An exposed strand edge flanked by helices poses a mixed chemical problem. Its backbone needs hydrogen-bond partners, while the aromatic, aliphatic and charged side chains around it each need suitable neighbours. The site here belonged to a bacterial protein of the tRNA(His) guanylyltransferase Thg1 family, and the starting design was a 65-residue minibinder. Nothing was measured at the bench: every structure and every effect on binding was computed.

Target sequence: MKFEEIEAVMRKNESLSEQYILPENFIIVRLDGRGFTKLTKEKLSLEKPFDLKFSQAMIDTTKHLFTIGFRVLYGYTQSDEISLLIHKDDQTFSRKVRKINSVLAGEASAFFSLQFQEICVFDCRTISIPNREMIADYFAGDRKIPTEIPFLPIVTGR

Starting binder: QLIHLIFRTRNKDDDEEDFQVVSIDDDEDGVDDIIKDIFEAALERAENGDPVSVETDDGKIKIKV

In silico complex, binder last:
Amino acid sequence: MKFEEIEAVMRKNESLSEQYILPENFIIVRLDGRGFTKLTKEKLSLEKPFDLKFSQAMIDTTKHLFTIGFRVLYGYTQSDEISLLIHKDDQTFSRKVRKINSVLAGEASAFFSLQFQEICVFDCRTISIPNREMIADYFAGDRKIPTEIPFLPIVTGR
Amino acid sequence: QLIHLIFRTRNKDDDEEDFQVVSIDDDEDGVDDIIKDIFEAALERAENGDPVSVETDDGKIKIKV
């Protein structure tokens, strides 16, 4: 197989596995700190005011995520989690789930880690949400990402 | 535990980006309804391209123009 033929196959295979956020759906992004429960418990018992420094770093990390190019409408943080709402019309990275997850997780991890001078890692996942009421329900008290969103709307023509 | 809601605000005079942080005690009654009301109001303004600002007045939430 010639190099050009191998490259074409590899590009095709990559594009076939790419996932995109549905057009005109809002994007909820959720980041969770990996192993942060152990970190906070050990530091709270040893250093004060670690809980204030920790919560402020979570707030500051959330603020940082507003500045990296997405149309972030609002942010949420509690404990070791961050959630963002990104506008339905945002086109950053062509709405590629892979790029959204990797960039936001990388930015949050790097920024937060600088506050503690330790390697602190977030994961990131995205949820495509079609209407405003489901968004409010997520942030109000049902912040768990469902394993399956029943009856996802079929996007029809505009 | 405290829930922190973060909104972008803009000062008309210097066009500098700033943030408003609203902290709510998760242990209080009715917190879920309060959060829902805040996000629905803020979302409506943000969708219209308007700046979002949130004020509290004796536990009542008001979105500022």

In the starting model, the binder's first strand paired with the target's strand at G75 and T77, while its second strand and its helix covered the surfaces on either side. Each variant was made from the baseline, meaning the best binder up to that point.

The first variant carried E40F in the binder's helix, where the glutamate lay against target A136 and made a backbone hydrogen bond to target R132. This mutation was predicted to have a neutral influence on binding, and it was not kept. The pose shifted, and the ring met target R132, E133 and A136. A larger nonpolar group apparently offered little on this partly charged surface.

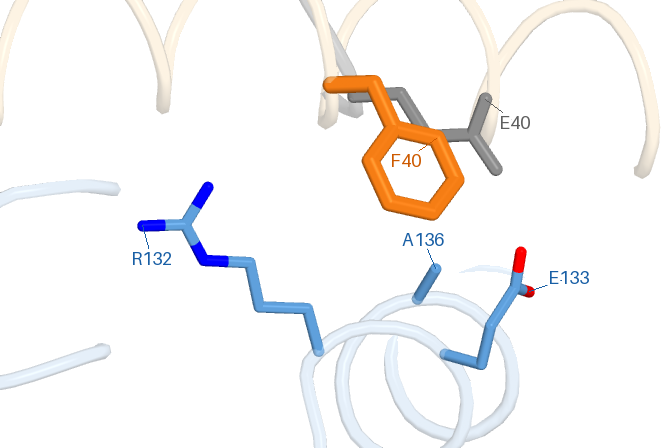
E40F beside target R132, E133 and A136, with the old side chain in gray, the new one in orange and target residues in blue. These views use one predicted model apiece and draw its polar contacts as dashes; the description keeps to bonds found in a majority of the models.

Next, H4N was paired with E47D. Binder H4, in the first strand, touched target I59 and T77 and shared a backbone hydrogen bond with the latter; binder E47, in the helix, touched target F26 and formed a salt bridge with target R132. Upon these mutations, the complex was predicted to form about as readily, so the baseline stood. N4 preserved the histidine's contacts, while the shorter D47 kept the salt bridge and traded target F26 for a hydrogen bond to target H87.

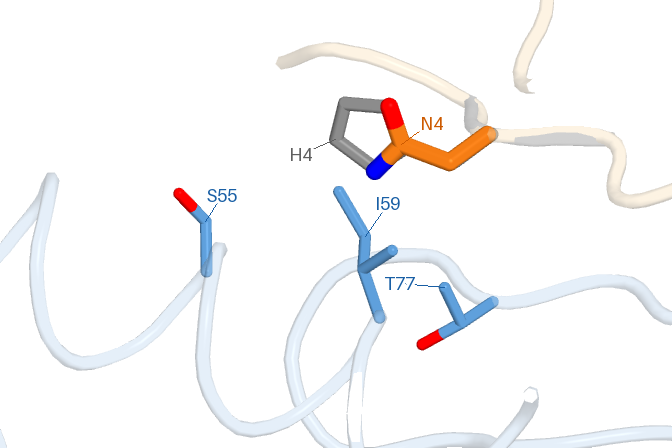
H4N with target S55, I59 and T77.

H4L put a leucine in place of that same histidine beside target I59 and T77. As I read the prediction, H4L was a loss for binding, and it was dropped. Leucine retained both neighbours and the backbone hydrogen bond, so the contacts did not explain the loss. Possibly a wholly nonpolar side chain was a poor match for this strand edge.

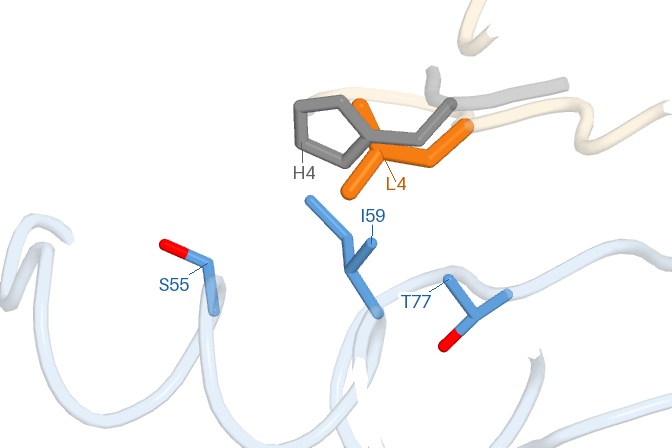
H4L with target S55, I59 and T77.

H4N was then made alone, again replacing the ring that lay against target I59 and T77. Predicted binding after H4N: improved, and this variant became the baseline. The asparagine had the same partners; elsewhere, binder E47 gained a hydrogen bond to target H87, and binder L43 lost touch with target F26. A compact polar residue seemed to suit position 4, and the comparison suggested that E47D had cancelled this benefit earlier.

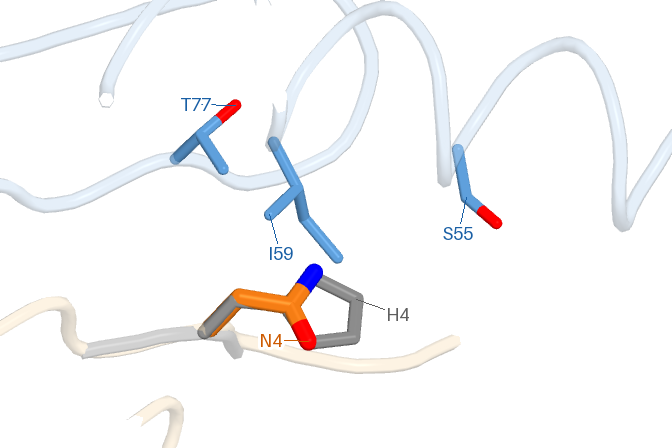
H4N as a single mutation, near target S55, I59 and T77.

In the second strand, F19L changed a phenylalanine resting on target K63 and F66. There was reason to expect that F19L made binding weaker, and the baseline was retained. Leucine still reached both residues, although binder E47 lost its contact with target H87. The smaller side chain probably covered the target's aromatic ring and lysine chain less fully.

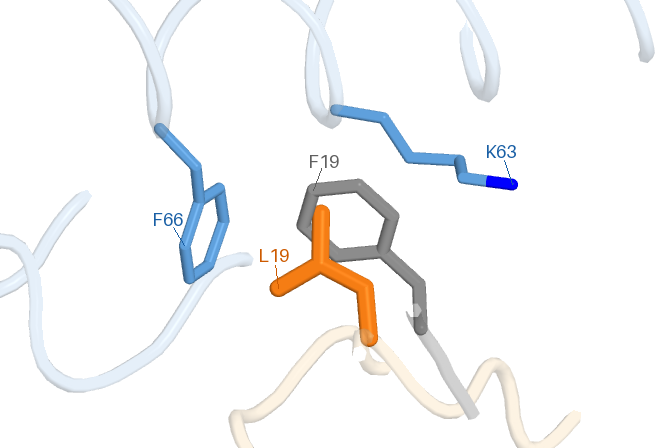
F19L against target K63 and F66.

The following variant combined F19L, again at target K63 and F66, with F39L. Binder F39, in the helix, had touched target Y74 and F139, with a backbone hydrogen bond to the tyrosine. Together, these mutations within the binding region were predicted to favor binding, and both entered the baseline. L19 kept its neighbours, L39 settled among target Y74, I135 and A136, and binder I35 and I38 picked up contacts with target Y74. Since F19L alone had been unfavorable, the gain pointed to F39L, at least alongside L19. Leucine may have let the helix seat more comfortably.

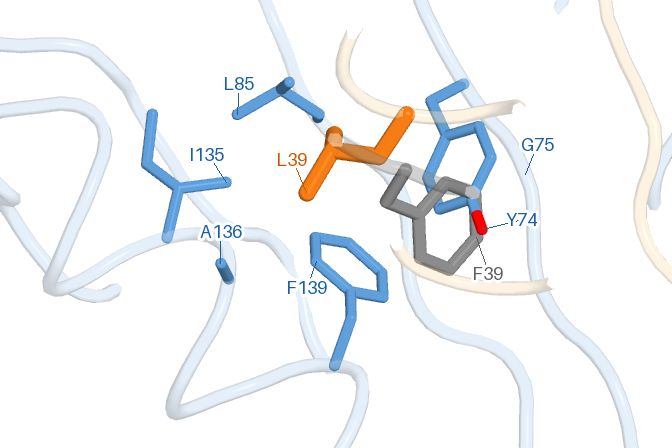
F39L among target Y74, L85, I135, A136 and F139.

T9A altered a first-strand threonine that had no lasting contact with the target. Upon T9A, the complex was predicted to form more readily, and the mutation was carried forward. Alanine made no lasting contact either, but binder E44 gained a salt bridge with target R132, and binder R8 stopped leaning on target F66. The effect was presumably indirect, perhaps a change in how the binder's strand and helix sat together.

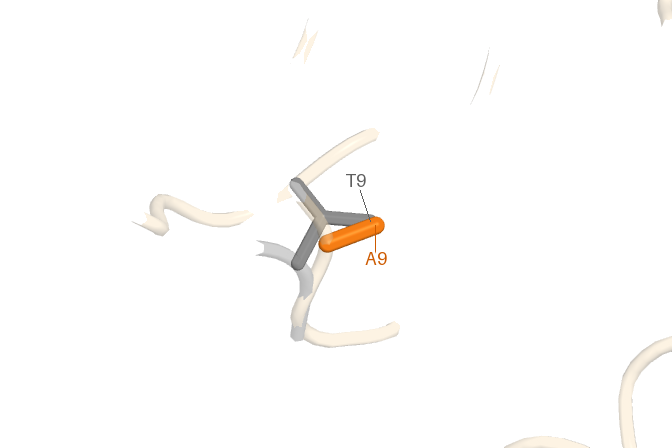
T9A, with no target residue near enough to be drawn.

D26E lengthened a binder loop residue that was hydrogen-bonded to target Q78. To my eye, the computed result was a non-event for binding, and aspartate stayed. Glutamate made the same hydrogen bond, suggesting that the loop could accommodate either length.

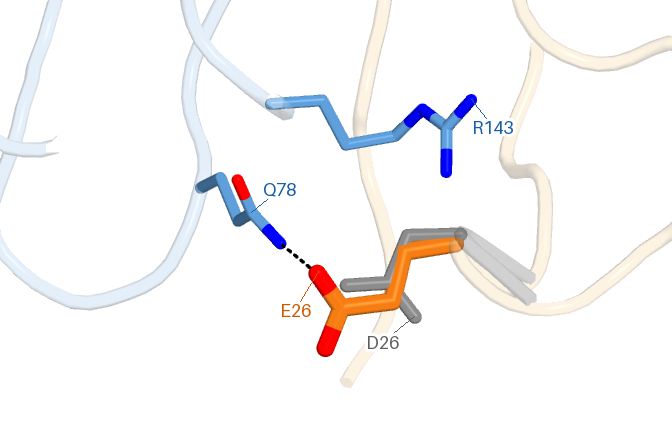
D26E near target Q78 and R143.

L5Y replaced a first-strand leucine that lay against target Y76. Predicted binding after L5Y: greatly reduced, leaving the baseline as it was. The tyrosine kept that contact, reached target F139 and hydrogen-bonded to its backbone. However, binder I35 lost its hold on target Y74 and F139, and binder I38 also parted from target Y74. The larger ring may have won its contacts by crowding the binder's own helix.

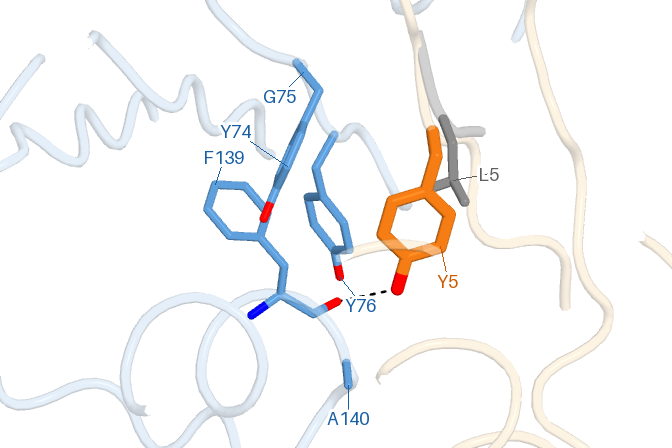
L5Y with target Y74, Y76, F139 and A140.

F7Y added a hydroxyl to a first-strand ring that only grazed target F66, L73 and Y74. There was reason to expect weaker binding from F7Y, and it was set aside. The tyrosine remained just as peripheral, while binder R8 lost its hydrogen bond to the backbone of target V72. The hydroxyl may have disturbed the neighbouring arginine without finding a partner of its own.

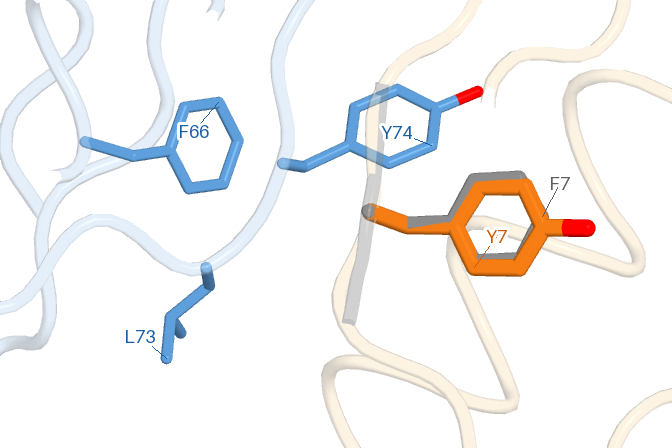
F7Y near target F66, L73 and Y74.

L19A trimmed the second-strand leucine that spanned target K63 and F66. This mutation was predicted to disfavor binding and was not kept. Alanine reached only the lysine, and several binder helix contacts with target Y74 and F139 disappeared. A methyl group was probably too small to cover this patch.

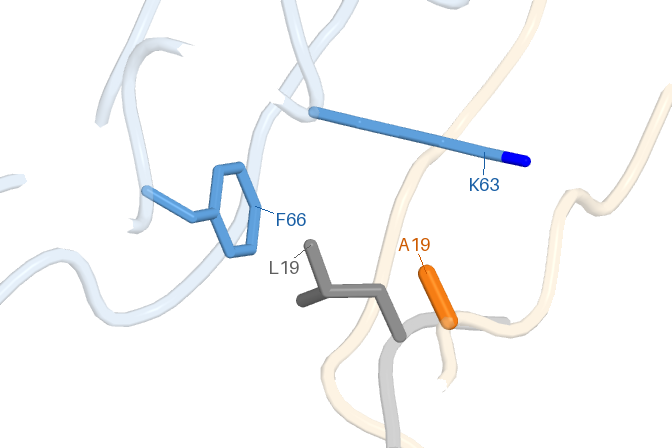
L19A beside target K63 and F66.

Q1L and L39M came together. The binder's terminal glutamine had only brushed target Q78, whereas L39 sat among target Y74, I135 and A136. Upon the double mutation, the modelled complex formed less readily, and neither change was retained. L1 made fuller contact with target Q78, and M39 kept the leucine's partners. The contacts offered no clear explanation, and the loss could not be assigned to either mutation.

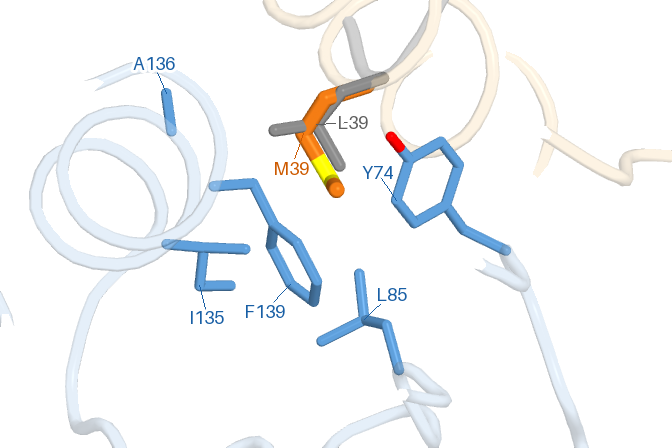
L39M among target Y74, L85, I135, A136 and F139.

E47F replaced a helix glutamate that by now had only a marginal contact with target R132. The way I saw the prediction, E47F was a non-event for binding, so the baseline stood. The ring met target F26, H87 and K88, but these added contacts may have been too exposed to solvent to count for much.

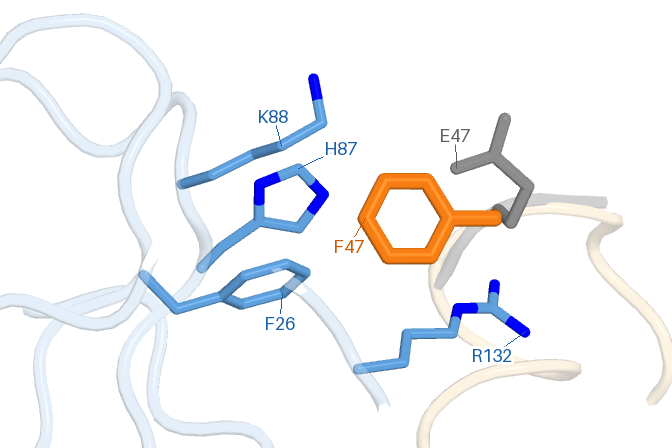
E47F with target F26, H87, K88 and R132.

Another variant joined L2I with I35K. Binder L2, in the first strand, skimmed target T77 and Q78; binder I35, in the helix, lay on target F139 and A140 and made a backbone hydrogen bond to target Y74. Computed binding after the pair: reduced, and both were dropped. Each new residue made only glancing contact, and the hydrogen bonds from binder R8 to target V72 and from binder D26 to target Q78 were lost. A charge on a nonpolar patch was a plausible cause, although I35K was not tested alone.

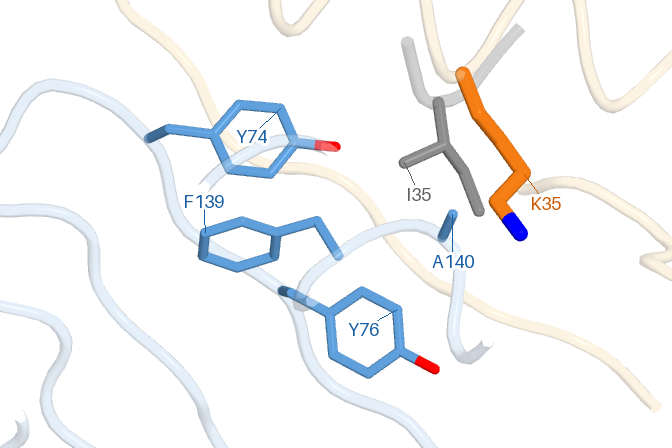
I35K near target Y74, Y76, F139 and A140.

L19Y put an aromatic ring where the leucine touched target K63 and F66. There was reason to expect that L19Y weakened binding, so leucine remained. Tyrosine contacted the same pair, but binder I35 and I38 lost contacts around target Y74 and F139. Ring size alone seemed an unlikely cause, since phenylalanine had outperformed leucine in an earlier baseline. The hydroxyl, or the mutations adopted since, may have made the difference.

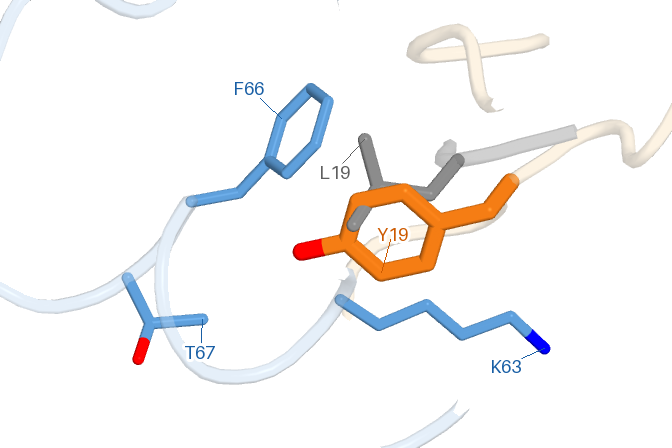
L19Y with target K63, F66 and T67.

F7M and L19T changed both strands at once. Binder F7 had been at the fringe of target F66, L73 and Y74, and binder L19 had rested on target K63 and F66. These mutations were predicted to disfavor binding strongly and were discarded. M7 engaged target Y74, but T19 kept only target F66, and binder E44 lost its salt bridge with target R132. Poorer coverage at position 19 would fit the alanine result, though the two mutations' shares were unresolved.

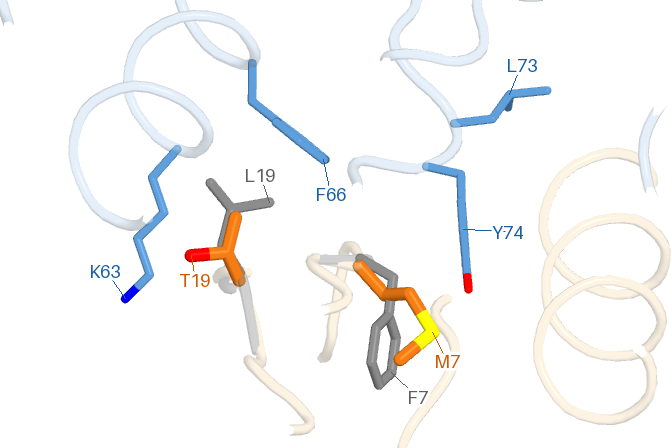
L19T and F7M with target K63, F66, L73 and Y74.

N4T exchanged the asparagine that touched target I59 and paired with the backbone of target T77. Upon N4T, the complex was expected to form about as readily, and asparagine stayed in the baseline. Threonine reproduced those contacts, consistent with a preference for a small polar side chain and no specific need for an amide.

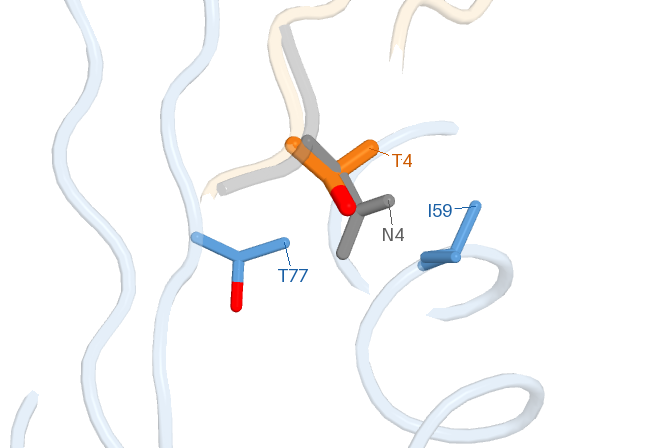
N4T beside target I59 and T77, with the old binder laid onto the new pose.

R8S was combined with L43Q. Binder R8, in the first strand, had hydrogen-bonded to the backbone of target F66 and V72, and binder L43, in the helix, had lain against target F26 and R132. As I read it, the pair was a large predicted loss for binding, and the baseline was unchanged. The variant could not be placed reliably on the target, so its contacts were unknown. Removing a polar anchor and a nonpolar contact together may have been too much, but neither effect was isolated.

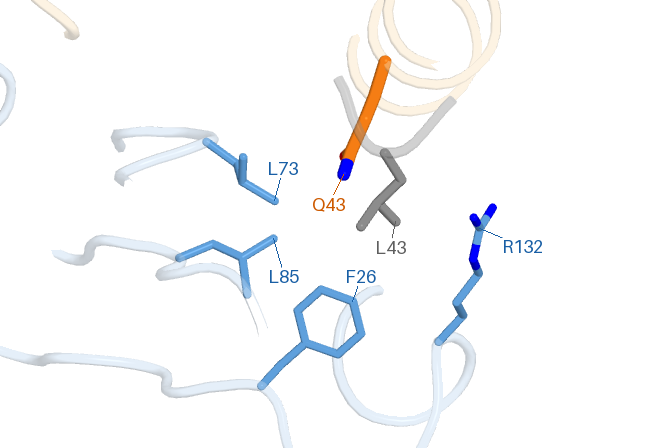
L43Q near target F26, L73, L85 and R132, with the variant laid onto the earlier design's pose.

E28L changed a binder loop glutamate that had no persistent partner on the target. Predicted binding after E28L: essentially unchanged, and it was not adopted. Leucine found no partner either, which probably explained the indifference.

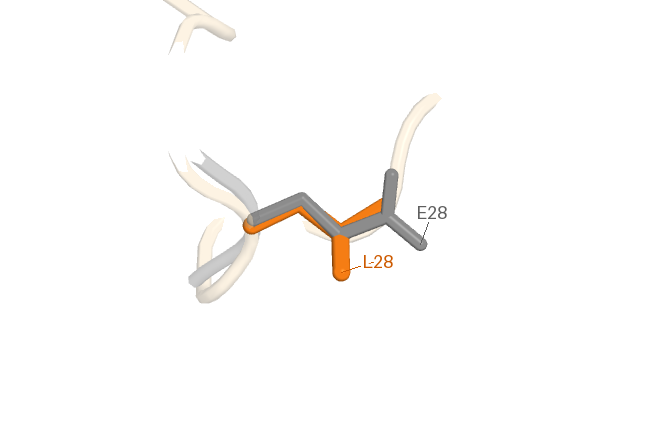
E28L, with no target residue close enough to appear.

The best design overall carried H4N, T9A, F19L and F39L. It was predicted to bind far better than the starting binder, and its interface was modelled with confidence.

Final binder: QLINLIFRARNKDDDEEDLQVVSIDDDEDGVDDIIKDILEAALERAENGDPVSVETDDGKIKIKV

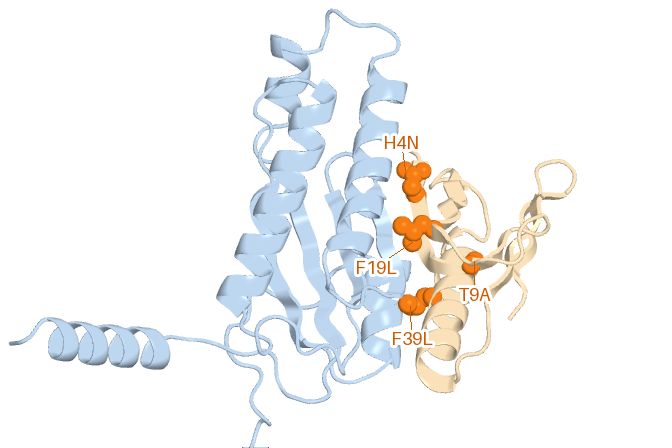
The whole final complex, with the target in pale blue, the binder in pale orange and the side chains that differ from the start as orange spheres.

For this target, the predictions favored a binder strand that paired through the backbone of positions 4 and 6 with target T77 and G75. Position 4 did best with a small polar residue, asparagine or threonine. Aliphatic binder residues I3, L5 and I6 covered target Y76 and the patch around target F66, while binder R8 tied into the target backbone. Position 19 called for a substantial nonpolar side chain over target K63 and F66: leucine served, and phenylalanine did better in their one direct comparison.

On the binder's helix, the favored arrangement had leucine at 39 against target Y74, I135 and A136, flanked by the binder's nonpolar I35, I38 and L43, with binder E40 and E44 pairing with target R132. Away from direct contact, alanine was preferred to threonine at binder position 9. The predictions argued against tyrosine at 5, 7 or 19, leucine at 4 and alanine at 19. Less certainly, because the evidence came from paired mutations, they also discouraged a charge at 35, methionine at 39 and giving up R8 and L43. Phenylalanine at 40 or 47 added contacts without improving predicted binding, so a good joint fit of strand and helix appeared to matter more than extra bulk.